The target was the DUF2241 domain-containing protein from Mobiluncus: MSENATYEQMLAQINPRIGVEYVFASVTQLPPDVEPVALIREPEGITIGVTLEEAARAGLSTADPYTIITLSAPGSLDVVGLNSGIAQVLSSRSIPANIFSGIYHTHIFVPSKLANDAKAVLEDVSGQAKAWLDM

The starting antibody Fv, numbered sequentially along each chain, was: VH: EVQLVQSGAEVKKPGESLKISCKGSGYTFTIYWIGWVRQMPGKGLEWMGMINPAFSDTYYSEKFKVQVTISADKSISTAYLQWSSLKASDTAMYYCARGLDGGDEVLEYWGQGTLVTVSS VL: DIVMTQTPLSLSVTPGQPASISCRSSQSFPQLLEYPELHWYLQKPGQSPQLLIYEASKRASGVPDRFSGSGSGTDFTLKISRVEAEDVGVYYCMQTDQLPHTFGQGTKVEIK

Here is the predicted structure of the unmutated complex.
């Protein structure tokens, strides 16, 4: 399978699904009673992604929420080209994206105001990929 | 129309090998995952595992991981379920099913089933 | 593994009467996605399973509107507003929130 055919095959299977909202914050220690969807330890603190409800309980800002978009197609950490392709199509529409590749799914966090636009863009490129593979 | 057509019923003895098939038609085979589901006589449904035929990515329920092999030949739009050494406890109906979209979460189309009987 | 427990395991219904089937998961389904990953299937006698409801409440193509699904967290329900003779069979719930995907043990629906 050529590099382009592999990429189109991956796009055909992404099946983007909108989830709930999160905020990202830096904390010095993990607050009690939160279960971050994402956690990165940095020298300056711990970056966490938590739900709006969790953020409110923990006294964290709930401004500027992000919505998770979860893909069905490959969550492998060794996927090549998919993340750059997703980032490129979203950036061409001025949609910022944080891409987290889990073992089972790839998750994309976009500003909540742009979540429906992001999903529509991903569905459109997925539909084009399906049509191309049908040729 | 989307169809999954499975190979015919099998009567086997313990220790024999077996490979059953599931042929997809009416859609682009490589866009969808294929799942396998077991139903022992008089029992409920059990998810066995799944395959993405485009890349041969295969996932198993831990219960079945060493007992069966799931594979696909995308050039003939066919998925397979295979045993290297059958046991009497493998007697069951086996279904293949296709996911709704690019995932396997919702099993939208089902094969007719393949009855496998293993007895001495 | 997530265990899905269906109640009742067997149900005899007079034609035209409602029926309700419960499915409870051993773990809460966190609402990370817009809809819960809980699906319902019907296996009519001698047939393959068929999809009825997906994502807790969405009817599959061709499924009559007398079938409805609801629920969240650990508790999900399938309702048939008026049972017809063609509705006999075994109903299964299935979760796909976590691997391995798991089915409930089934609810057999019969006509009195």
């Amino acid at each position: 399978m050529s590099e382009n055919a592999t990429y189109e095959q991956m796009l055909a299977q992404i099946n983007p699904r909108i989830g709930v909202e999160y905020v990202f914050a830096s904390v010095t220690q993990l607050p009690p009673d939160v279960e971050p969807v994402a956690l990165i330890r940095e020298p300056e603190g711990i970056t966490i992604g938590v739900t709006l409800e969790e953020a409110a309980r923990a006294g964290l800002s709930t401004a500027d929420p992000y919505t998770i978009i979860t893909l069905s197609a490959p969550g492998s950490l060794d996927v090549v080209g998919l993340n750059s392709g997703i980032a490129q199509v979203l950036s061409s529409r001025s949609i910022p994206a944080n891409i987290f590749s889990g073992i089972y799914h790839t998750h994309i966090f976009v500003p909540s105001k742009l979540a429906n636009d992001a999903k529509a863009v991903l569905e459109d490129v997925s539909g084009q990929a399906k049509a191309w593979l049908d040729m | 129309e989307v169809q999954l057509v499975q190979s015919g019923a099998e009567v086997k003895k313990p220790g024999e090998s077996l490979k059953i098939s599931c042929k997809g038609s009416g859609y682009t085979f490589t866009i969808y995952w294929i799942g396998w589901v077991r139903q022992m006589p008089g029992k409920g449904l059990e998810w066995m595992g799944m395959i993405n035929p485009a890349f041969s990515d295969t996932y198993y329920s831990e219960k079945f991981k060493v007992q069966v092999t799931i594979s696909a030949d995308k050039s003939i739009s066919t998925a397979y379920l295979q045993w290297s050494s059958l046991k009497a406890s493998d007697t069951a109906m086996y279904y293949c099913a296709r996911g709704l979209d690019g995932g396997d979460e919702v099993l939208e189309y089902w094969g007719q089933g393949t009855l496998v009987t293993v007895s001495s | 593994d997530i265990v899905m427990t269906q109640t009742p395991l067997s149900l005899s219904v007079t034609p035209g009467q409602p029926a309700s089937i419960s499915c409870r998961s051993s773990q809460s389904f966190p609402q990370l996605l817009e809809y819960p990953e809980l699906h319902w299937y019907l296996q009519k006698p001698g047939q393959s399973p068929q999809l009825l409801i997906y994502e807790a409440s969405k009817r599959a193509s061709g499924v009559p509107d007398r079938f409805s699904g609801s629920g969240s967290g650990t508790d999900f329900t399938l309702k048939i507003s008026r049972v017809e003779a063609e509705d006999v069979g075994v109903y299964y719930c299935m979760q796909t929130d976590q691997l391995p995907h798991t089915f409930g043990q089934g609810t057999k629906v019969e006509i009195k």

All structures and outcomes below were computed, and none was confirmed by experiment.

In the model, heavy T28R + I31T + F55Y + light E37N rendered the binder far less sticky toward the target. Heavy Thr28 had hydrogen-bonded to target Asp134, heavy Ile31 and Phe55 had rested against the target's helices, and light Glu37 had formed a salt bridge with target Arg17. Neutral asparagine could not keep that charge pair, but the mutant had no reliable pose, so the cause stayed open.

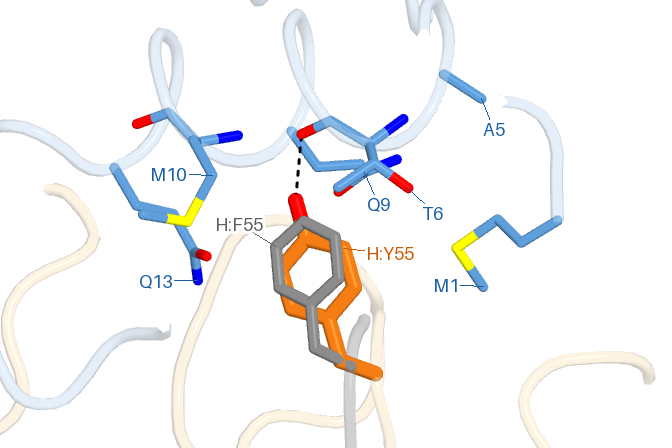
Heavy F55Y, with the old side chain in gray and the new one in orange, near target Thr6, Gln9, Met10 and Gln13 in blue. The close-ups each come from a single predicted structure, whose polar contacts are dashed; a bond that most other predictions lack is treated as absent in the text.

For this binder, heavy T28L + I31Y was predicted to hinder binding severely. Leucine lacked the hydroxyl that heavy Thr28 had offered target Asp134, and tyrosine may have been too bulky where heavy Ile31 had met target Ala12 and Lys130. The model could not place this CDR-H1 mutant confidently, so both explanations were inferences.

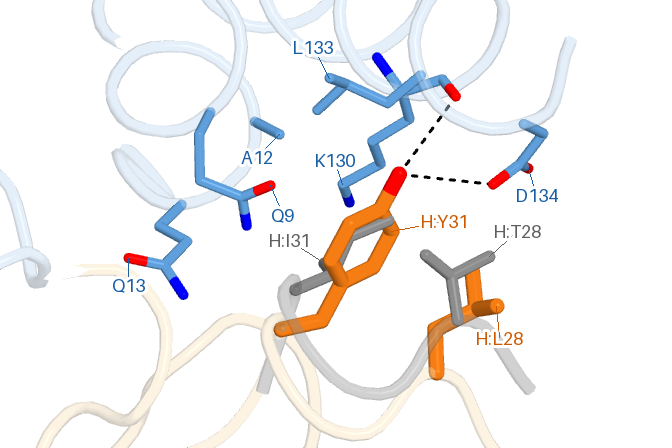
Heavy I31Y + T28L with target Ala12, Gln13, Lys130 and Asp134.

With heavy A54D + D101Y + G103R + light E37Y, recognition of the target was expected to deteriorate sharply. Heavy Ala54 had lain against target Gln9, and heavy Asp101 against target Asn15. No trustworthy pose emerged, but removing light Glu37 while adding an arginine to CDR-H3 plausibly made the site less welcoming to the target's positively charged Arg17.

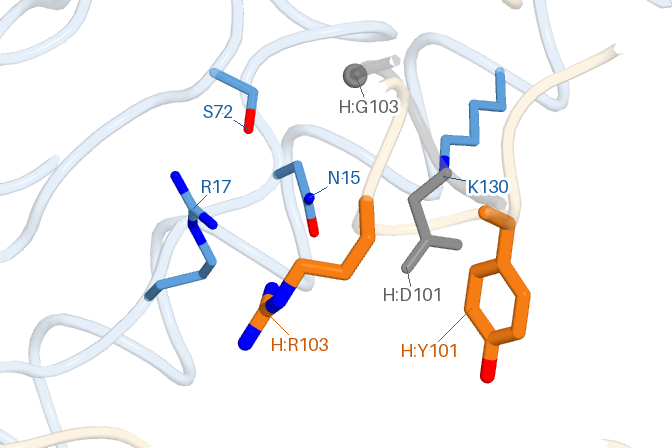
Heavy D101Y + G103R laid onto the parent's pose, with target Asn15, Arg17, Ser72 and Lys130.

Next came heavy T28Y + I31Y + N52H + light E34I, predicted to bind far more weakly than the parent sequence. Besides enlarging the same CDR-H1 positions, it replaced heavy Asn52, a hydrogen-bond partner of target Gln13, and light Glu34, whose backbone had paired with that of target Ile18. Crowding was possible, though the pose was too uncertain to show it.

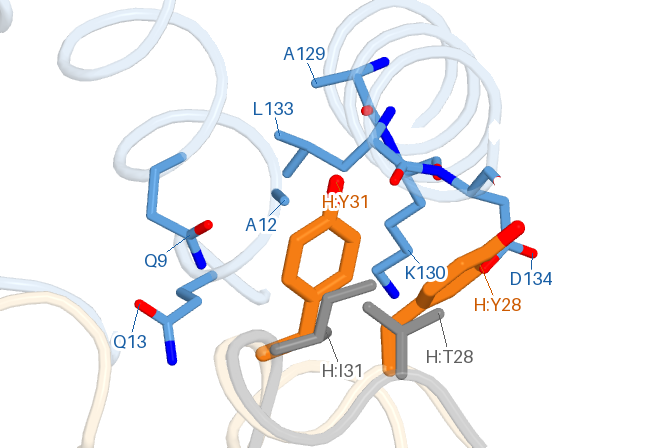
Heavy I31Y + T28Y laid onto the parent's pose, with target Ala12, Lys130, Leu133 and Asp134.

As modelled, heavy T30S + F55Y + E105D + light E34R left the binder less sticky. Heavy Thr30 had hydrogen-bonded to target Gln9, and heavy Glu105 had formed a salt bridge with target Arg17. A shorter acid at heavy 105 and a reversed charge at light 34 might both have suited that arginine poorly, but there was no dependable structure to check.

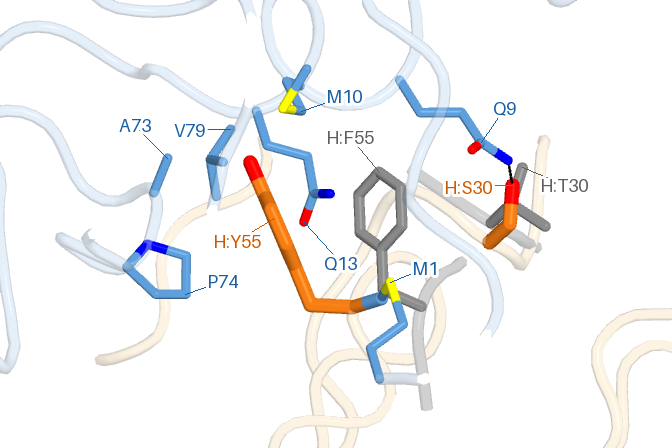
Heavy F55Y + T30S with target Gln9, Met10, Gln13 and Pro74.

Heavy G103Q + light L33I helped predicted binding. In CDR-H3, Gly103 had only grazed the target, whereas glutamine was long and polar enough to lie against target Arg17 and hydrogen-bond to it. Light Ile33 packed against that arginine as leucine had. Nearby, heavy Asp101 gained a salt bridge to target Lys130, and heavy Asp104 a hydrogen bond to target Asn15. This suggested a better-seated CDR-H3, although neither mutation was tested alone. The mutant became the parent sequence.

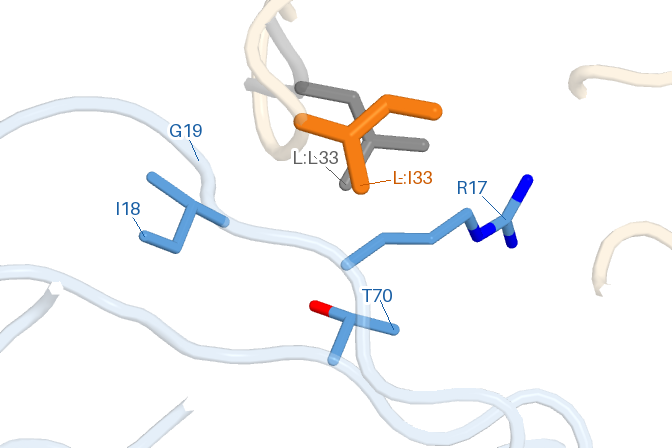
Light L33I with target Arg17, Ile18, Gly19 and Thr70.

Once heavy D101Q + Q103Y + D104N + light L32I was introduced, modelled recognition deteriorated. With the acids turned into amides, the salt bridge to target Lys130 and the hydrogen bond to target Asn15 disappeared. Heavy Tyr103 still leaned on target Arg17 but made no hydrogen bond to it. Light Ile32 added packing against target Ile68, and heavy Trp33 a hydrogen bond to target Gln13, apparently too little to compensate. The parent sequence stayed.

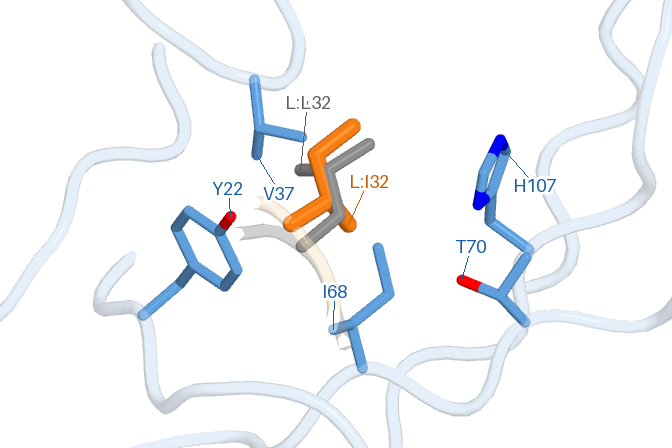
Light L32I with target Tyr22, Val37, Ile68, Thr70 and His107.

Heavy F55Y + Q103G was evaluated next and was predicted to bind far more weakly than the parent sequence. Returning to glycine removed the side chain that had held target Arg17, while tyrosine added a hydroxyl to a ring that had sat against target Thr6, Gln9 and Met10. With no credible pose, the blame could not be divided.

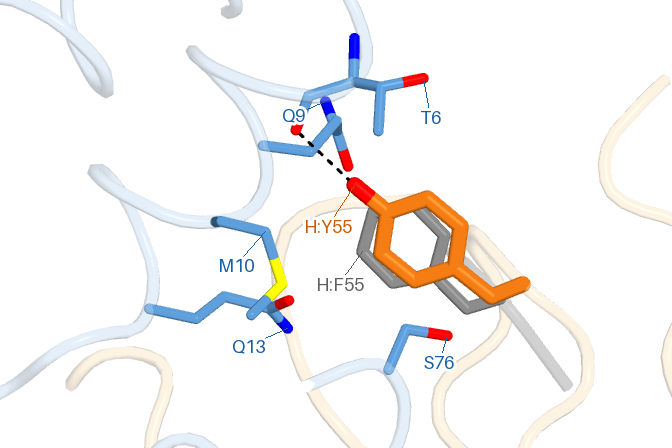
Heavy F55Y with target Thr6, Gln9, Met10, Gln13 and Ser76.

In the prediction, heavy I31L + F55A + D101P + light I33W made the binder much less sticky. Alanine removed the ring lying on the target's N-terminal helix, proline removed the charge paired with target Lys130, and tryptophan added bulk at a position beside target Arg17. Any of these, or the altered branching at heavy 31, could have mattered, and the model settled on no clear arrangement.

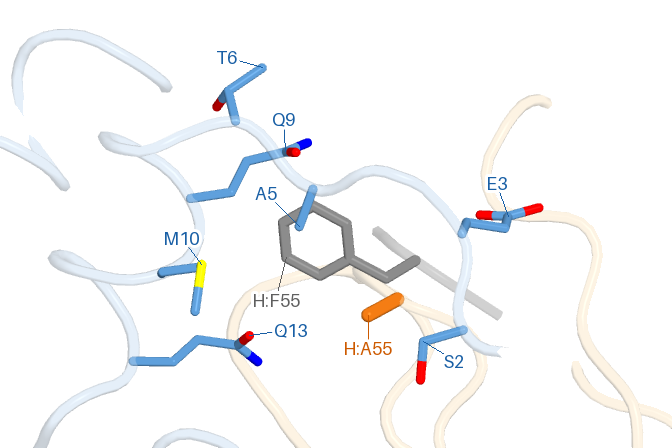
Heavy F55A with target Ala5, Thr6, Gln9, Met10 and Gln13.

For this binder, heavy A54G + F55Y + G102P + Q103G was predicted to help binding. Heavy Gly54 gave up alanine's packing against target Gln9, and heavy Tyr55 settled against target Ala5, Met10 and Pro74. Heavy Pro102 packed against target Lys130, where glycine had hardly touched the target at all. The price included heavy Gln103's hold on target Arg17, the heavy Asp101 salt bridge and the heavy Asp104 hydrogen bond.

Heavy F55Y + Q103G alone had fared very badly on the same parent, so adding A54G + G102P made the difference. Glycine may have let CDR-H2 reposition its ring, or proline may have steadied CDR-H3, but their shares were not separated. All four mutations were carried forward.

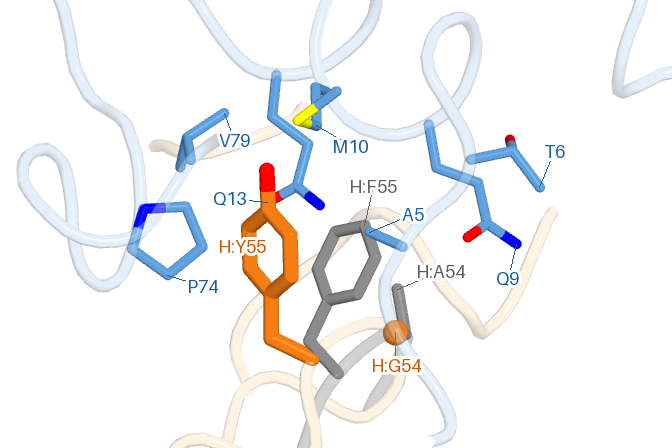
Heavy F55Y + A54G with target Ala5, Gln9, Met10 and Pro74.

With heavy W33A + P102H, recognition was expected to deteriorate greatly. Heavy Trp33 had rested on target Pro74, a typically favorable pairing of an aromatic ring with proline that alanine could not reproduce. Histidine also removed the backbone constraint at heavy 102, beside target Lys130. Either loss was a plausible cause, but the mutant's own contacts could not be read reliably.

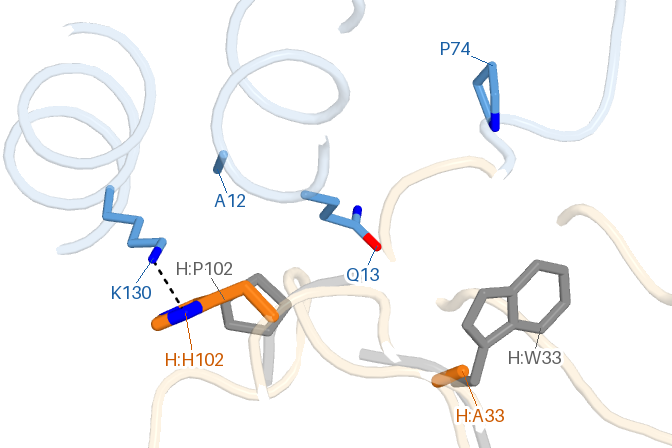
Heavy P102H + W33A with target Ala12, Gln13, Pro74 and Lys130.

The next mutant, heavy D57V + Y59W + light L32M + I33L, bound more strongly than the parent sequence in the model. Heavy Asp57 and Tyr59 had only skimmed the surface. Valine and tryptophan both packed against target Pro74, and the tryptophan also reached target Tyr104. Light Met32 lay against target Ile68 and His107, and its backbone bonded to target Val20 where leucine's had bonded to target Thr70. Light Leu33 made looser contact than isoleucine had. Better nonpolar coverage probably explained the gain, and the whole set passed into the parent sequence.

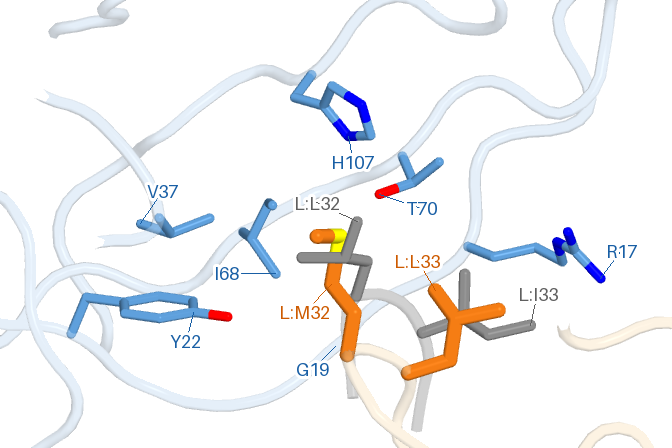
Light L32M + I33L with target Arg17, Ile68, Thr70 and His107.

As computed, heavy Y55I + light M32L rendered the binder less sticky. Heavy Ile55 still met target Met10 and Pro74 but lost the ring's packing against target Ala5 and Gln13. Light Leu32 kept the backbone bond to target Val20 without packing against target Ile68 or His107. Both replacements were hydrophobic, so shape and reach seemed to matter too.

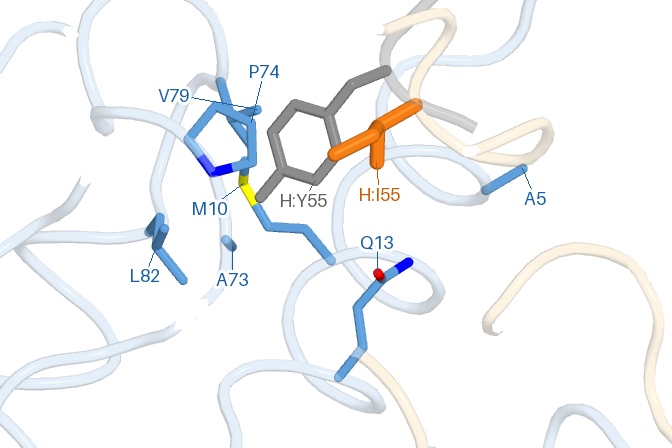
Heavy Y55I with target Ala5, Met10, Gln13 and Pro74.

Heavy I31T + Y55F + V57T + P102M strongly hindered predicted binding. The smaller, more polar heavy Thr31 lost target Ala12 and Leu133, heavy Thr57 only brushed target Pro74, and heavy Phe55 exchanged target Ala5 and Gln13 for Gln9. Heavy Met102 found contacts with target Ala12 and Asn15, and heavy Asp101 regained its salt bridge to target Lys130, but these apparently could not replace the lost packing.

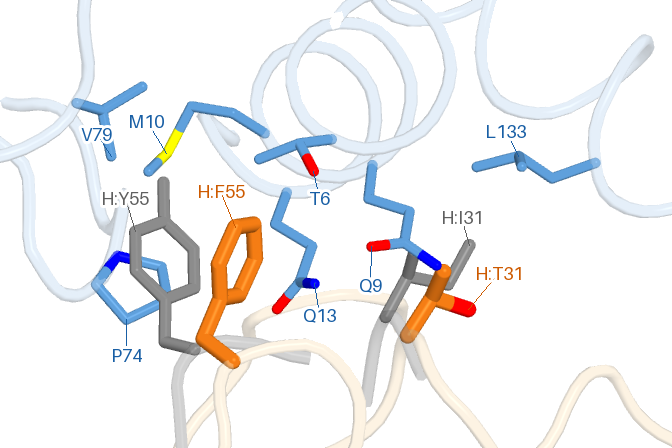
Heavy Y55F + I31T with target Gln9, Met10, Gln13, Pro74 and Leu133.

When heavy Y55F + W59Y + light M32L + T96S was made, predicted recognition deteriorated. Here heavy Phe55 kept all of tyrosine's packing partners, and light 96 had no steady target contact before or after. The likelier causes were heavy Tyr59, which held target Tyr104 but lost Pro74, and light Leu32, which again failed to pack against target Ile68 and His107.

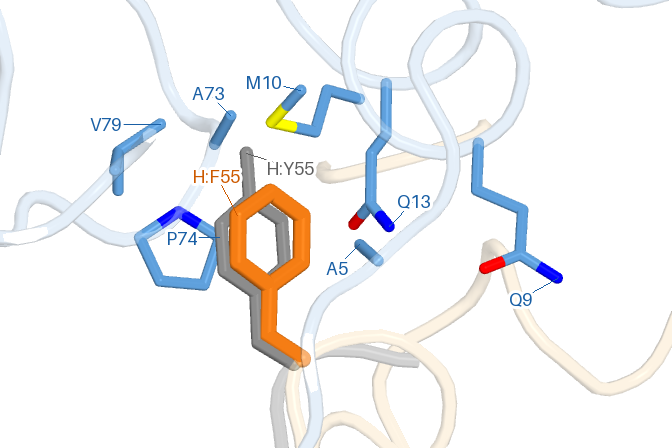
Heavy Y55F with target Ala5, Met10, Gln13, Ala73 and Pro74.

The best design overall carried heavy A54G + F55Y + D57V + Y59W + G102P + light L32M, with heavy 103 and light 33 back at their starting residues. It was predicted to bind far better than the start, with moderate confidence in the modelled interface.

Its sequence was: VH: EVQLVQSGAEVKKPGESLKISCKGSGYTFTIYWIGWVRQMPGKGLEWMGMINPGYSVTWYSEKFKVQVTISADKSISTAYLQWSSLKASDTAMYYCARGLDPGDEVLEYWGQGTLVTVSS VL: DIVMTQTPLSLSVTPGQPASISCRSSQSFPQMLEYPELHWYLQKPGQSPQLLIYEASKRASGVPDRFSGSGSGTDFTLKISRVEAEDVGVYYCMQTDQLPHTFGQGTKVEIK

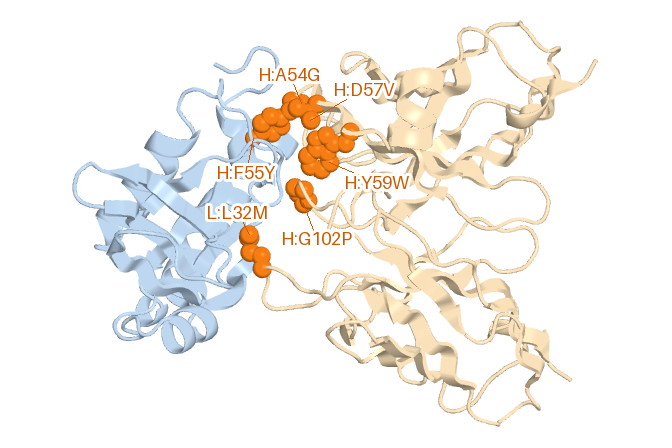
The whole final complex, with the target in pale blue, the binder in pale orange and the side chains that differ from the start as orange spheres.

Taken together, the predictions favored aromatic and nonpolar side chains around target Pro74, supplied by heavy Trp33, Tyr55, Val57 and Trp59. The tyrosine also covered target Ala5, Met10 and Gln13, but appeared in an improved design only alongside heavy Gly54 and Pro102. Along the target's helices, they favored hydrophobic heavy Ile31 among small hydrogen-bonding residues: heavy Thr28 for target Asp134, heavy Thr30 for target Gln9 and heavy Asn52 for target Gln13. On the strands, they favored light Met32 and Glu34 pairing backbones with target Val20 and Ile18, a long, flexible side chain at light 32 reaching target Ile68 and His107, and an acid at light 37 facing target Arg17.

The predictions disfavored mutants that replaced heavy Ile31, removed the charge at light 37, stripped the ring from heavy 33 or 55, or returned light 32 to leucine. Because mutations always came in groups, these preferences were best supported in combination, with close packing around target Pro74 added while the strand pairing and the acid beside target Arg17 stayed in place.